# Side-chain swaps in a nanobody against chorismate mutase

Target, a bacterial chorismate mutase: MKVIRGAITTENTREDIFKDTVILIEEIMRRNGLKKENLISIFFSATKDLTAAYPAEAVRKEMEFDDVPMMCFQEMEVNGSLPKCIRVAIFTNIDEKQEVKHVYLKEAKNLRPDLA

Starting nanobody: EVQLQESGGGLVQAGGSLRLSCAASGSDLHPLRMGWYRQAPGKQREVVAVIYSWKDPYYVDSVKGRFTISRDNAKNTVYLQMNSLKPEDTAVYYCNVIALAGKRVSEWGKGTLVTVSS

Structure prediction before any mutation:
Amino acid sequence: MKVIRGAITTENTREDIFKDTVILIEEIMRRNGLKKENLISIFFSATKDLTAAYPAEAVRKEMEFDDVPMMCFQEMEVNGSLPKCIRVAIFTNIDEKQEVKHVYLKEAKNLRPDLA
Amino acid sequence: EVQLQESGGGLVQAGGSLRLSCAASGSDLHPLRMGWYRQAPGKQREVVAVIYSWKDPYYVDSVKGRFTISRDNAKNTVYLQMNSLKPEDTAVYYCNVIALAGKRVSEWGKGTLVTVSS
Repeated sequence: MKVIRGAITTENTREDIFKDTVILIEEIMRRNGLKKENLISIFFSATKDLTAAYPAEAVRKEMEFDDVPMMCFQEMEVNGSLPKCIRVAIFTNIDEKQEVKHVYLKEAKNLRPDLA
Repeated sequence: EVQLQESGGGLVQAGGSLRLSCAASGSDLHPLRMGWYRQAPGKQREVVAVIYSWKDPYYVDSVKGRFTISRDNAKNTVYLQMNSLKPEDTAVYYCNVIALAGKRVSEWGKGTLVTVSS
């Protein structure tokens, strides 16, 4: 079992949260060669300034992940932290020997500048 | 507004090949699913092939190994490479795109005729 992390910044509208969440999940899946059957569960967090929609709803409806367990959390409020940020952890059934590629997009690249 | 531009249909002899193209355009367009469907005279429209952003492509059994669907994300274009064509492949082929463009949208092309002569 391997866990893959990622993050993206967005705007607080339903349309932007949906689009940016889908972009993040698509890129994680593409870079790691994932299919839906590899997904055990998906956990999202969103900063408190993102209130217009659930990231999990975006994935369930737009990517047809009806049978993938998901949960959304509010991210810890920490002084100086990146605002308008959706973070994700994807639990996968891929081989433990497989190298994983964590994905940070848009302004969330600033969370891991070492990962380019 | 999403617009579709289809091309590549025509007349071909059995055993021949054709490549269909469908370019999708629109503001803030993010395609999720793109596909080809066909309708033969007197038949209902059927799925031929579908390409997704999150899983492997689907093919109807009658075209597996002969047809290949692919996409170019930079051009928002889907292709259908049709090899080893048979007279029973004769139909009007329709492109369908499901995308995010603000809201979720589903658009159909006008269709392109493929005729396979024996």

The site combines helical target residues, including Lys19, Val22, Ile23, Glu26, Met29, Glu62 and Met63, with loop residues such as Lys35, Glu64 and Phe65. All three of the nanobody's binding loops, CDR1, CDR2 and CDR3, meet this mix of charged and hydrophobic side chains.

Every structure and outcome here is computed, and none is measured. Numbering runs sequentially along each chain rather than by an antibody scheme. Each trial swaps binder residues and is compared with the working design, the best one so far.

## CDR3 and CDR2 at the helices and loops

Trial 1. Imagine the binder with L100W and V105T. How would its affinity compare?

Result: Higher predicted affinity, and both swaps carry forward. Leu100 in CDR3 packs against the target's Lys19, Val22 and Glu62, and the larger tryptophan also reaches Glu15 and Phe18. The binder's Arg104 gains a backbone hydrogen bond to Glu15. Position 105 makes no lasting contact either way, so the broad ring is the likelier cause, though it is not tested alone.

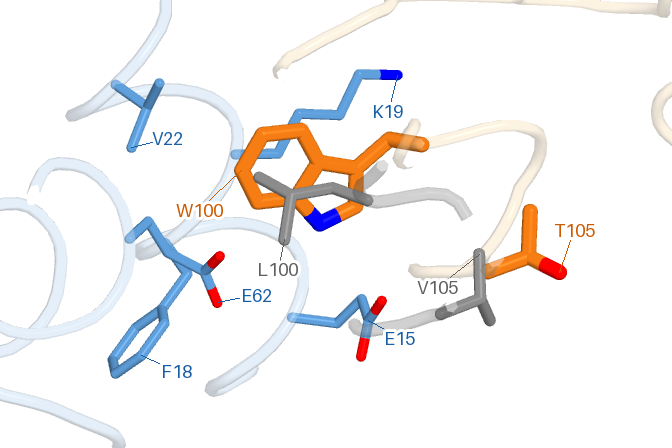
L100W and V105T with target Glu15, Phe18, Lys19, Val22 and Glu62; old side chains are gray, new ones orange and target residues blue. Each close-up shows one of several predicted models, with close polar atoms joined by dashes; the text follows the consensus of the predictions, so the two can differ.

Trial 2. In what direction, if any, would S53G move binding?

Result: Predicted binding stays about level, and Ser53 remains. This CDR2 serine hydrogen-bonds to the target's Glu26, which glycine only grazes. The binder's Trp54 picks up packing on Glu26, perhaps compensating, although it loses a backbone hydrogen bond to target Lys36.

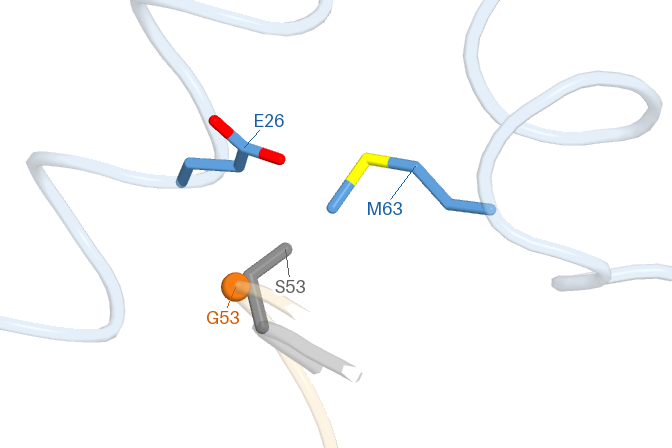
S53G with target Glu26 and Met63.

Trial 3. How would binding shift with G102D?

Result: It is predicted to weaken sharply, so Gly102 stays. The CDR3 glycine brushes the target's Glu15, while aspartate finds no stable partner. The binder's Ala101 even gains a backbone hydrogen bond to target Lys19, so the contacts do not explain the drop. Charge repulsion from Glu15 or a strained loop might.

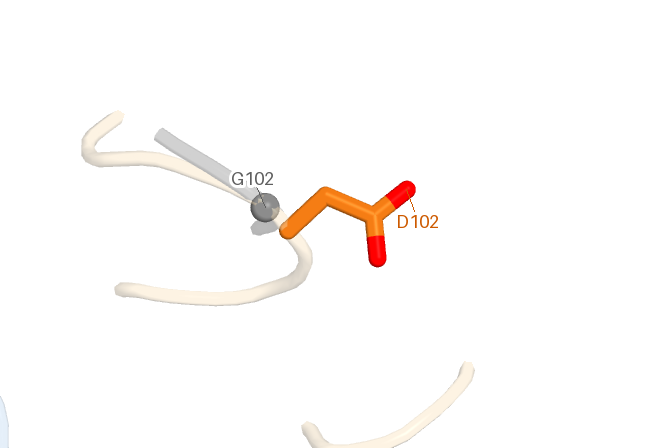
G102D, with no target residue near enough to draw.

Trial 4. Does D56N make a better, worse or equivalent binder?

Result: Equivalent in the prediction, and Asp56 stays. This CDR2 aspartate forms a salt bridge with the target's Lys35 in the starting design, but now only skims it, as does asparagine. The charge appears to matter little.

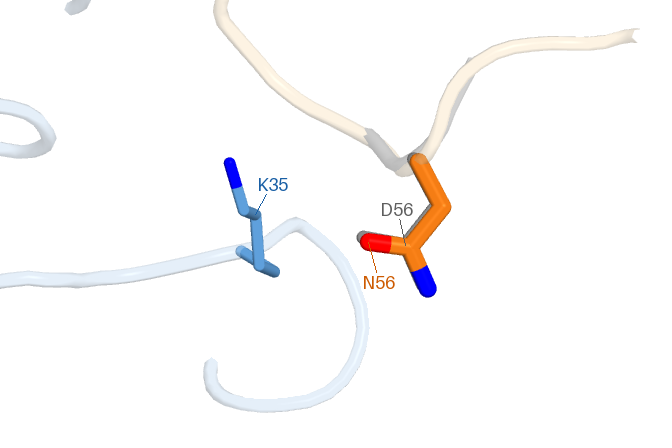
D56N with target Lys35.

## CDR1 and CDR2 around Glu26

Trial 5. What are L32I and S53R likely to do to binding?

Result: They greatly diminish predicted binding and are dropped. Leu32 in CDR1 rests on the target's Glu62 and Ser53 bonds to Glu26, but the variant cannot be placed reliably. Arginine may be too long for the serine's space, though this trial cannot separate the swaps.

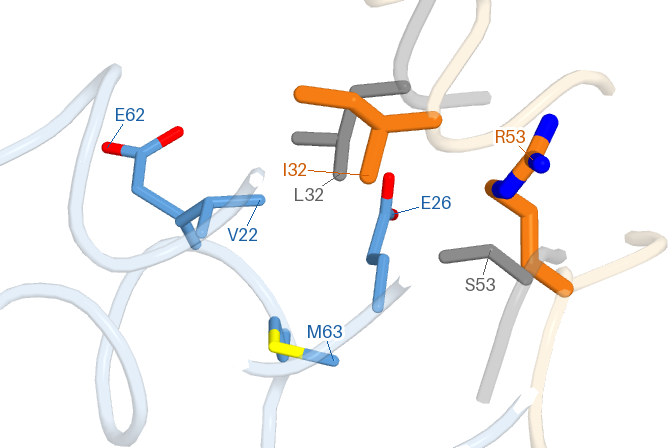
S53R and L32I with target Val22, Glu26, Glu62 and Met63.

Trial 6. How would affinity compare with H30Y?

Result: Higher predicted affinity, and Tyr30 joins the working design. His30 in CDR1 packs on the target's Ile23 and hydrogen-bonds to Glu26. Tyrosine does both and also packs against Glu26, suggesting that a longer aromatic side chain with a polar tip fits this surface better.

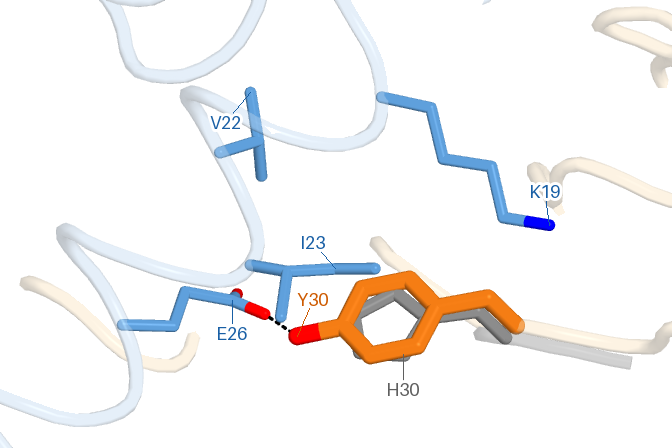
H30Y with target Lys19, Val22, Ile23 and Glu26.

Trial 7. Which way would L32I with W54V move binding?

Result: Downward in the prediction, so neither is kept. Isoleucine packs on the target's Glu62 as leucine does. Trp54 lies against target Met29, Lys36, Met63, Glu64 and Phe65, but valine packs only on Met29 and Phe65 and loses the hydrogen bond to the Met63 backbone. The binder's Arg33 and Tyr52 gain contacts with Glu64, while its Lys55 loses a salt bridge there. The missing ring is the probable cause, though it is not isolated.

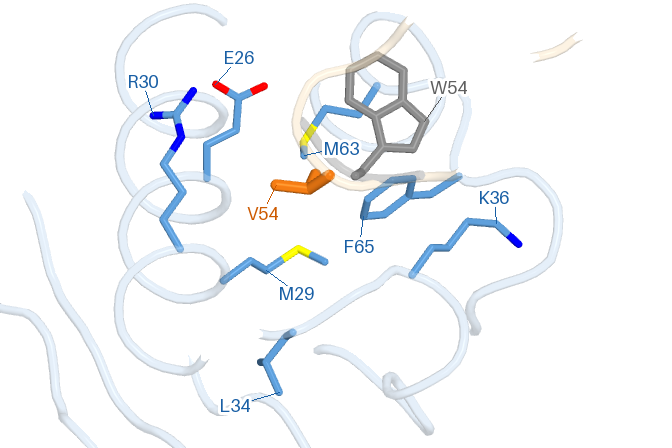
W54V with nearby target residues, including Met29, Lys36, Met63 and Phe65.

Trial 8. How would binding shift with Y30M, R33K and G102S?

Result: It is expected to weaken greatly, and all three are discarded. No dependable pose emerges. Methionine lacks Tyr30's ring and its hydroxyl for target Glu26, lysine shortens the Arg33 that pairs with target Glu64, and serine may stiffen CDR3. Any of them could contribute.

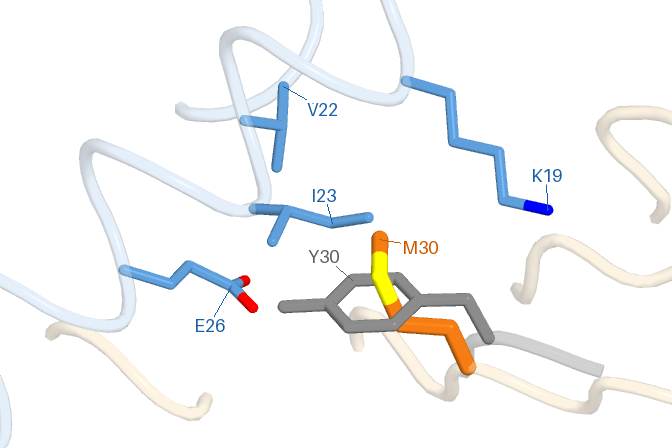
Y30M with target Lys19, Val22, Ile23 and Glu26.

Trial 9. Is the S53T binder better, worse or equivalent?

Result: Worse in the prediction, so Ser53 stays. Threonine keeps both the hydrogen bond and the packing with the target's Glu26, but the binder's Trp54 stops packing on target Glu64. The added methyl group may nudge its neighbor out of place.

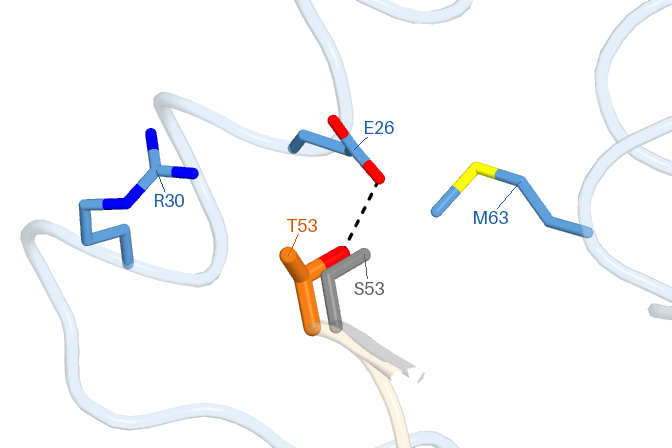
S53T with target Glu26, Arg30 and Met63.

Trial 10. What is Y30G likely to do to binding?

Result: It severely diminishes predicted binding, and Tyr30 is retained. Glycine removes the side chain that covers the target's Ile23 and bonds to Glu26, and the binder's placement becomes uncertain. This lone swap suggests that position 30 is an anchor.

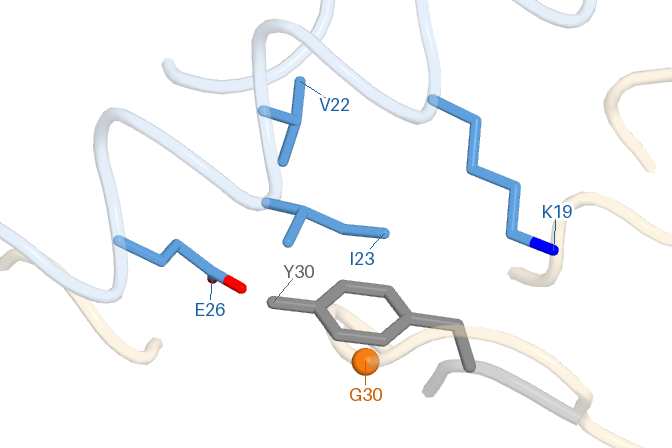
Y30G laid onto the earlier design's pose, with target Lys19, Val22, Ile23 and Glu26.

Trial 11. Imagine Y30P, L32R and S53G together. How would affinity compare?

Result: Far lower predicted affinity, and none carries forward. The variant has no trustworthy pose. Proline and glycine remove the two hydroxyls that bond to the target's Glu26, while arginine puts a long, charged chain where leucine meets Glu62. Their separate effects are unknown.

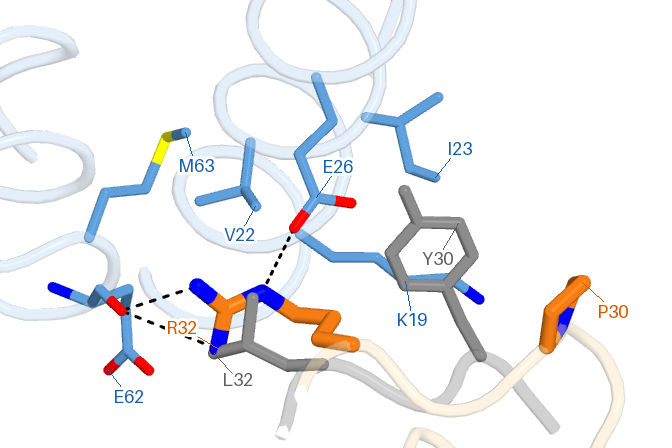
L32R and Y30P with target Lys19, Val22, Ile23, Glu26, Glu62 and Met63.

Trial 12. In what direction would S53R alone move binding?

Result: Steeply downward in the prediction, so Ser53 stays. Once more no convincing pose appears, so this swap could account for trial 5 by itself. A positive charge beside the target's Glu26 looks attractive, but with glycine tolerated and threonine unfavorable, size seems to govern this position.

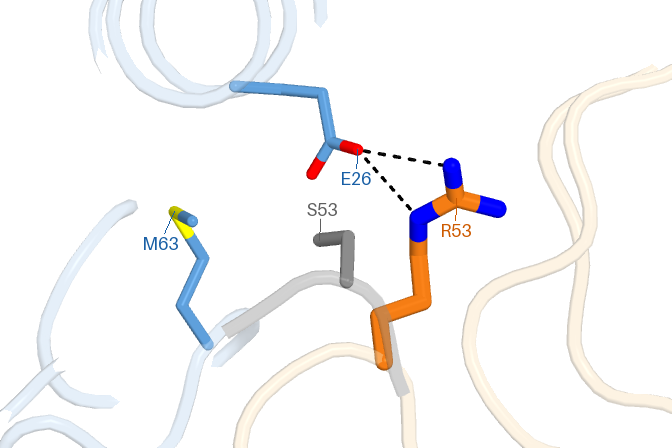
S53R with target Glu26 and Met63.

Trial 13. How would binding shift with L32H?

Result: It is predicted to strengthen, and His32 enters the working design. Leucine only packs on the target's Glu62. Histidine keeps that contact, adds Val22, and hydrogen-bonds to Glu26 and the Glu62 backbone. A compact polar ring seems to suit the space between these acids, even though the binder's Arg33 loses its salt bridge to target Glu64.

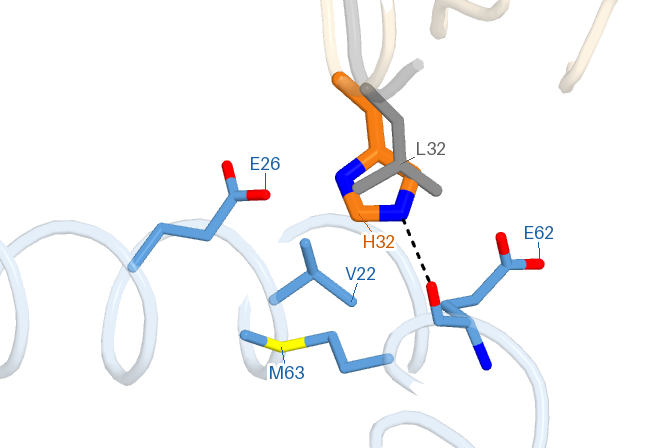
L32H with target Val22, Glu26, Glu62 and Met63.

Trial 14. Do Y30F and S53G make a better, worse or equivalent binder?

Result: A much worse one in the prediction, so both are dropped. Phenylalanine still packs on the target's Ile23, but neither new residue hydrogen-bonds to Glu26. The binder's His32 leaves target Val22, and its Trp54 gains Glu26 but loses packing on Glu64 and the backbone bond to Lys36. S53G alone is neutral in an earlier design, which points to the tyrosine hydroxyl, or to losing both hydroxyls at once.

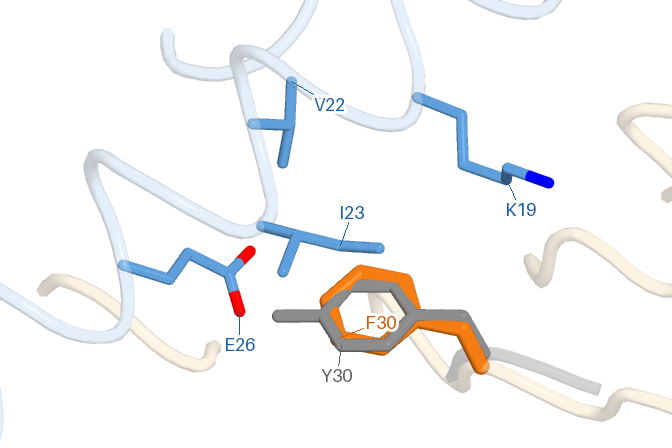
Y30F with target Lys19, Val22, Ile23 and Glu26.

## The flanks of the site: Glu15 and Glu64

Trial 15. What are D28W, W100D and R104H likely to do to binding?

Result: They greatly diminish predicted binding, leave the pose unresolved and are discarded. Asp28 in CDR1 hardly reaches the target's Lys19, so the CDR3 swaps are the stronger suspects. Aspartate replaces Trp100's broad ring with a negative charge near target Glu15 and Glu62, and histidine is a poor substitute in Arg104's salt bridge to Glu62.

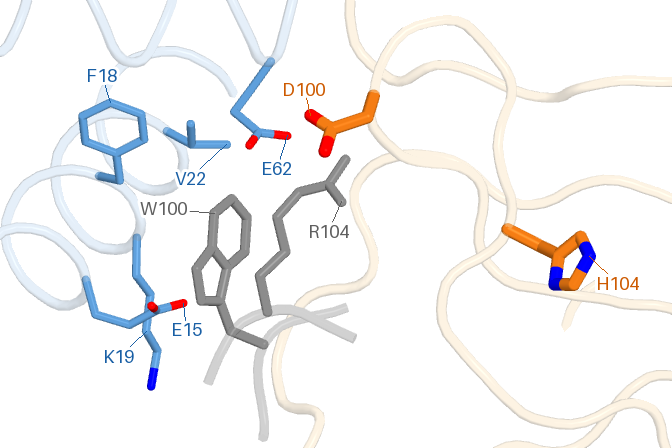
W100D and R104H laid onto the earlier design's pose, with target Glu15, Phe18, Lys19, Val22 and Glu62.

Trial 16. How would affinity compare with P31V, R33L and S106E?

Result: Higher predicted affinity, and all three carry forward. Positions 31 and 33 in CDR1 and 106 in CDR3 hold no lasting contact with the target before or after, so the contacts leave the gain unexplained. An effect on loop shape is possible, but no single swap can be credited.

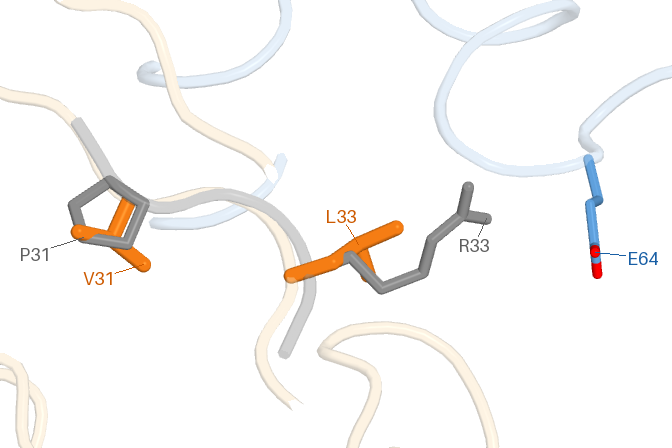
P31V and R33L with target Glu64.

Trial 17. Which way would W54R move binding?

Result: Far downward in the prediction, so Trp54 stays. The tryptophan covers the target's Met29, Met63 and Phe65 and hydrogen-bonds to Glu64 and the backbones of Lys36 and Met63. With arginine, no reliable pose is found. A flexible, charged chain probably cannot replace a wide ring on this hydrophobic patch.

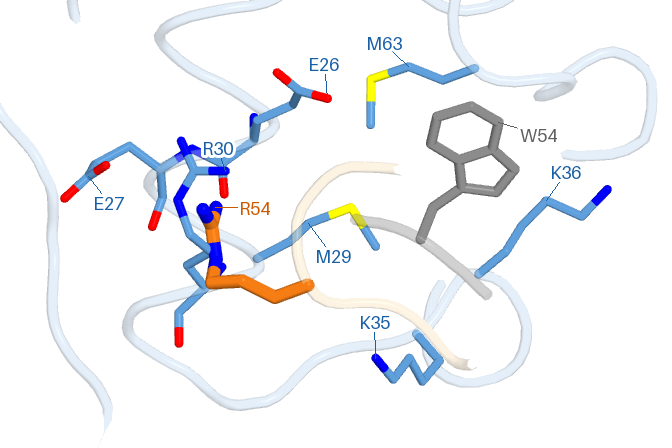
W54R laid onto the earlier design's pose, with target residues including Glu26, Met29, Lys36 and Met63.

## What this target wants from a binder

The best design overall comes from trial 16 and carries H30Y, P31V, L32H, R33L, L100W, V105T and S106E. It has a confidently modelled interface and is predicted to bind far better than the starting nanobody.

Final sequence: EVQLQESGGGLVQAGGSLRLSCAASGSDLYVHLMGWYRQAPGKQREVVAVIYSWKDPYYVDSVKGRFTISRDNAKNTVYLQMNSLKPEDTAVYYCNVIAWAGKRTEEWGKGTLVTVSS

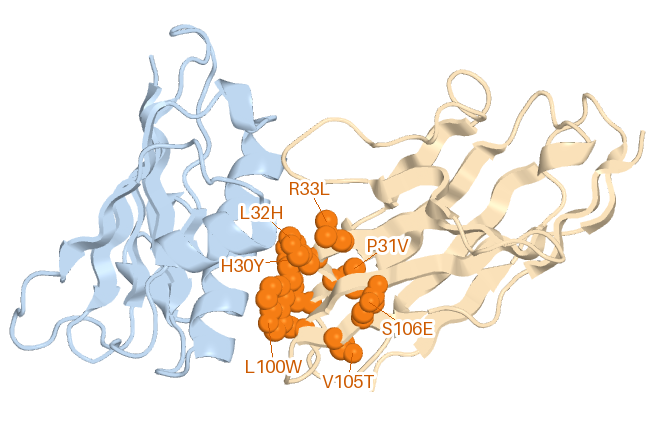
The final complex, with the target pale blue, the binder pale orange and side chains that differ from the start as orange spheres.

The predictions favor two large aromatic anchors on the binder: Trp54 on the target's Met29, Met63 and Phe65, and Trp100 across Glu15, Phe18, Lys19, Val22 and Glu62. They also favor neutral hydrogen-bond donors around the target's Glu26. Tyr30 supplies one while covering Ile23, His32 bridges to Glu62, and Ser53 adds a third from a position that seems to need a very small residue. The binder's Lys55 and Arg104 form salt bridges with target Glu64 and Glu62, though neither is tested alone.

The predictions disfavor stripping the side chain from binder position 30, branching or bulk at 53, arginine at 54 and aspartate at 102. Combinations that shrink either tryptophan or remove both hydroxyls from Glu26 also fare poorly. Although the site is rich in glutamates, the modelled outcomes suggest that added positive charge does not make up for a poor fit.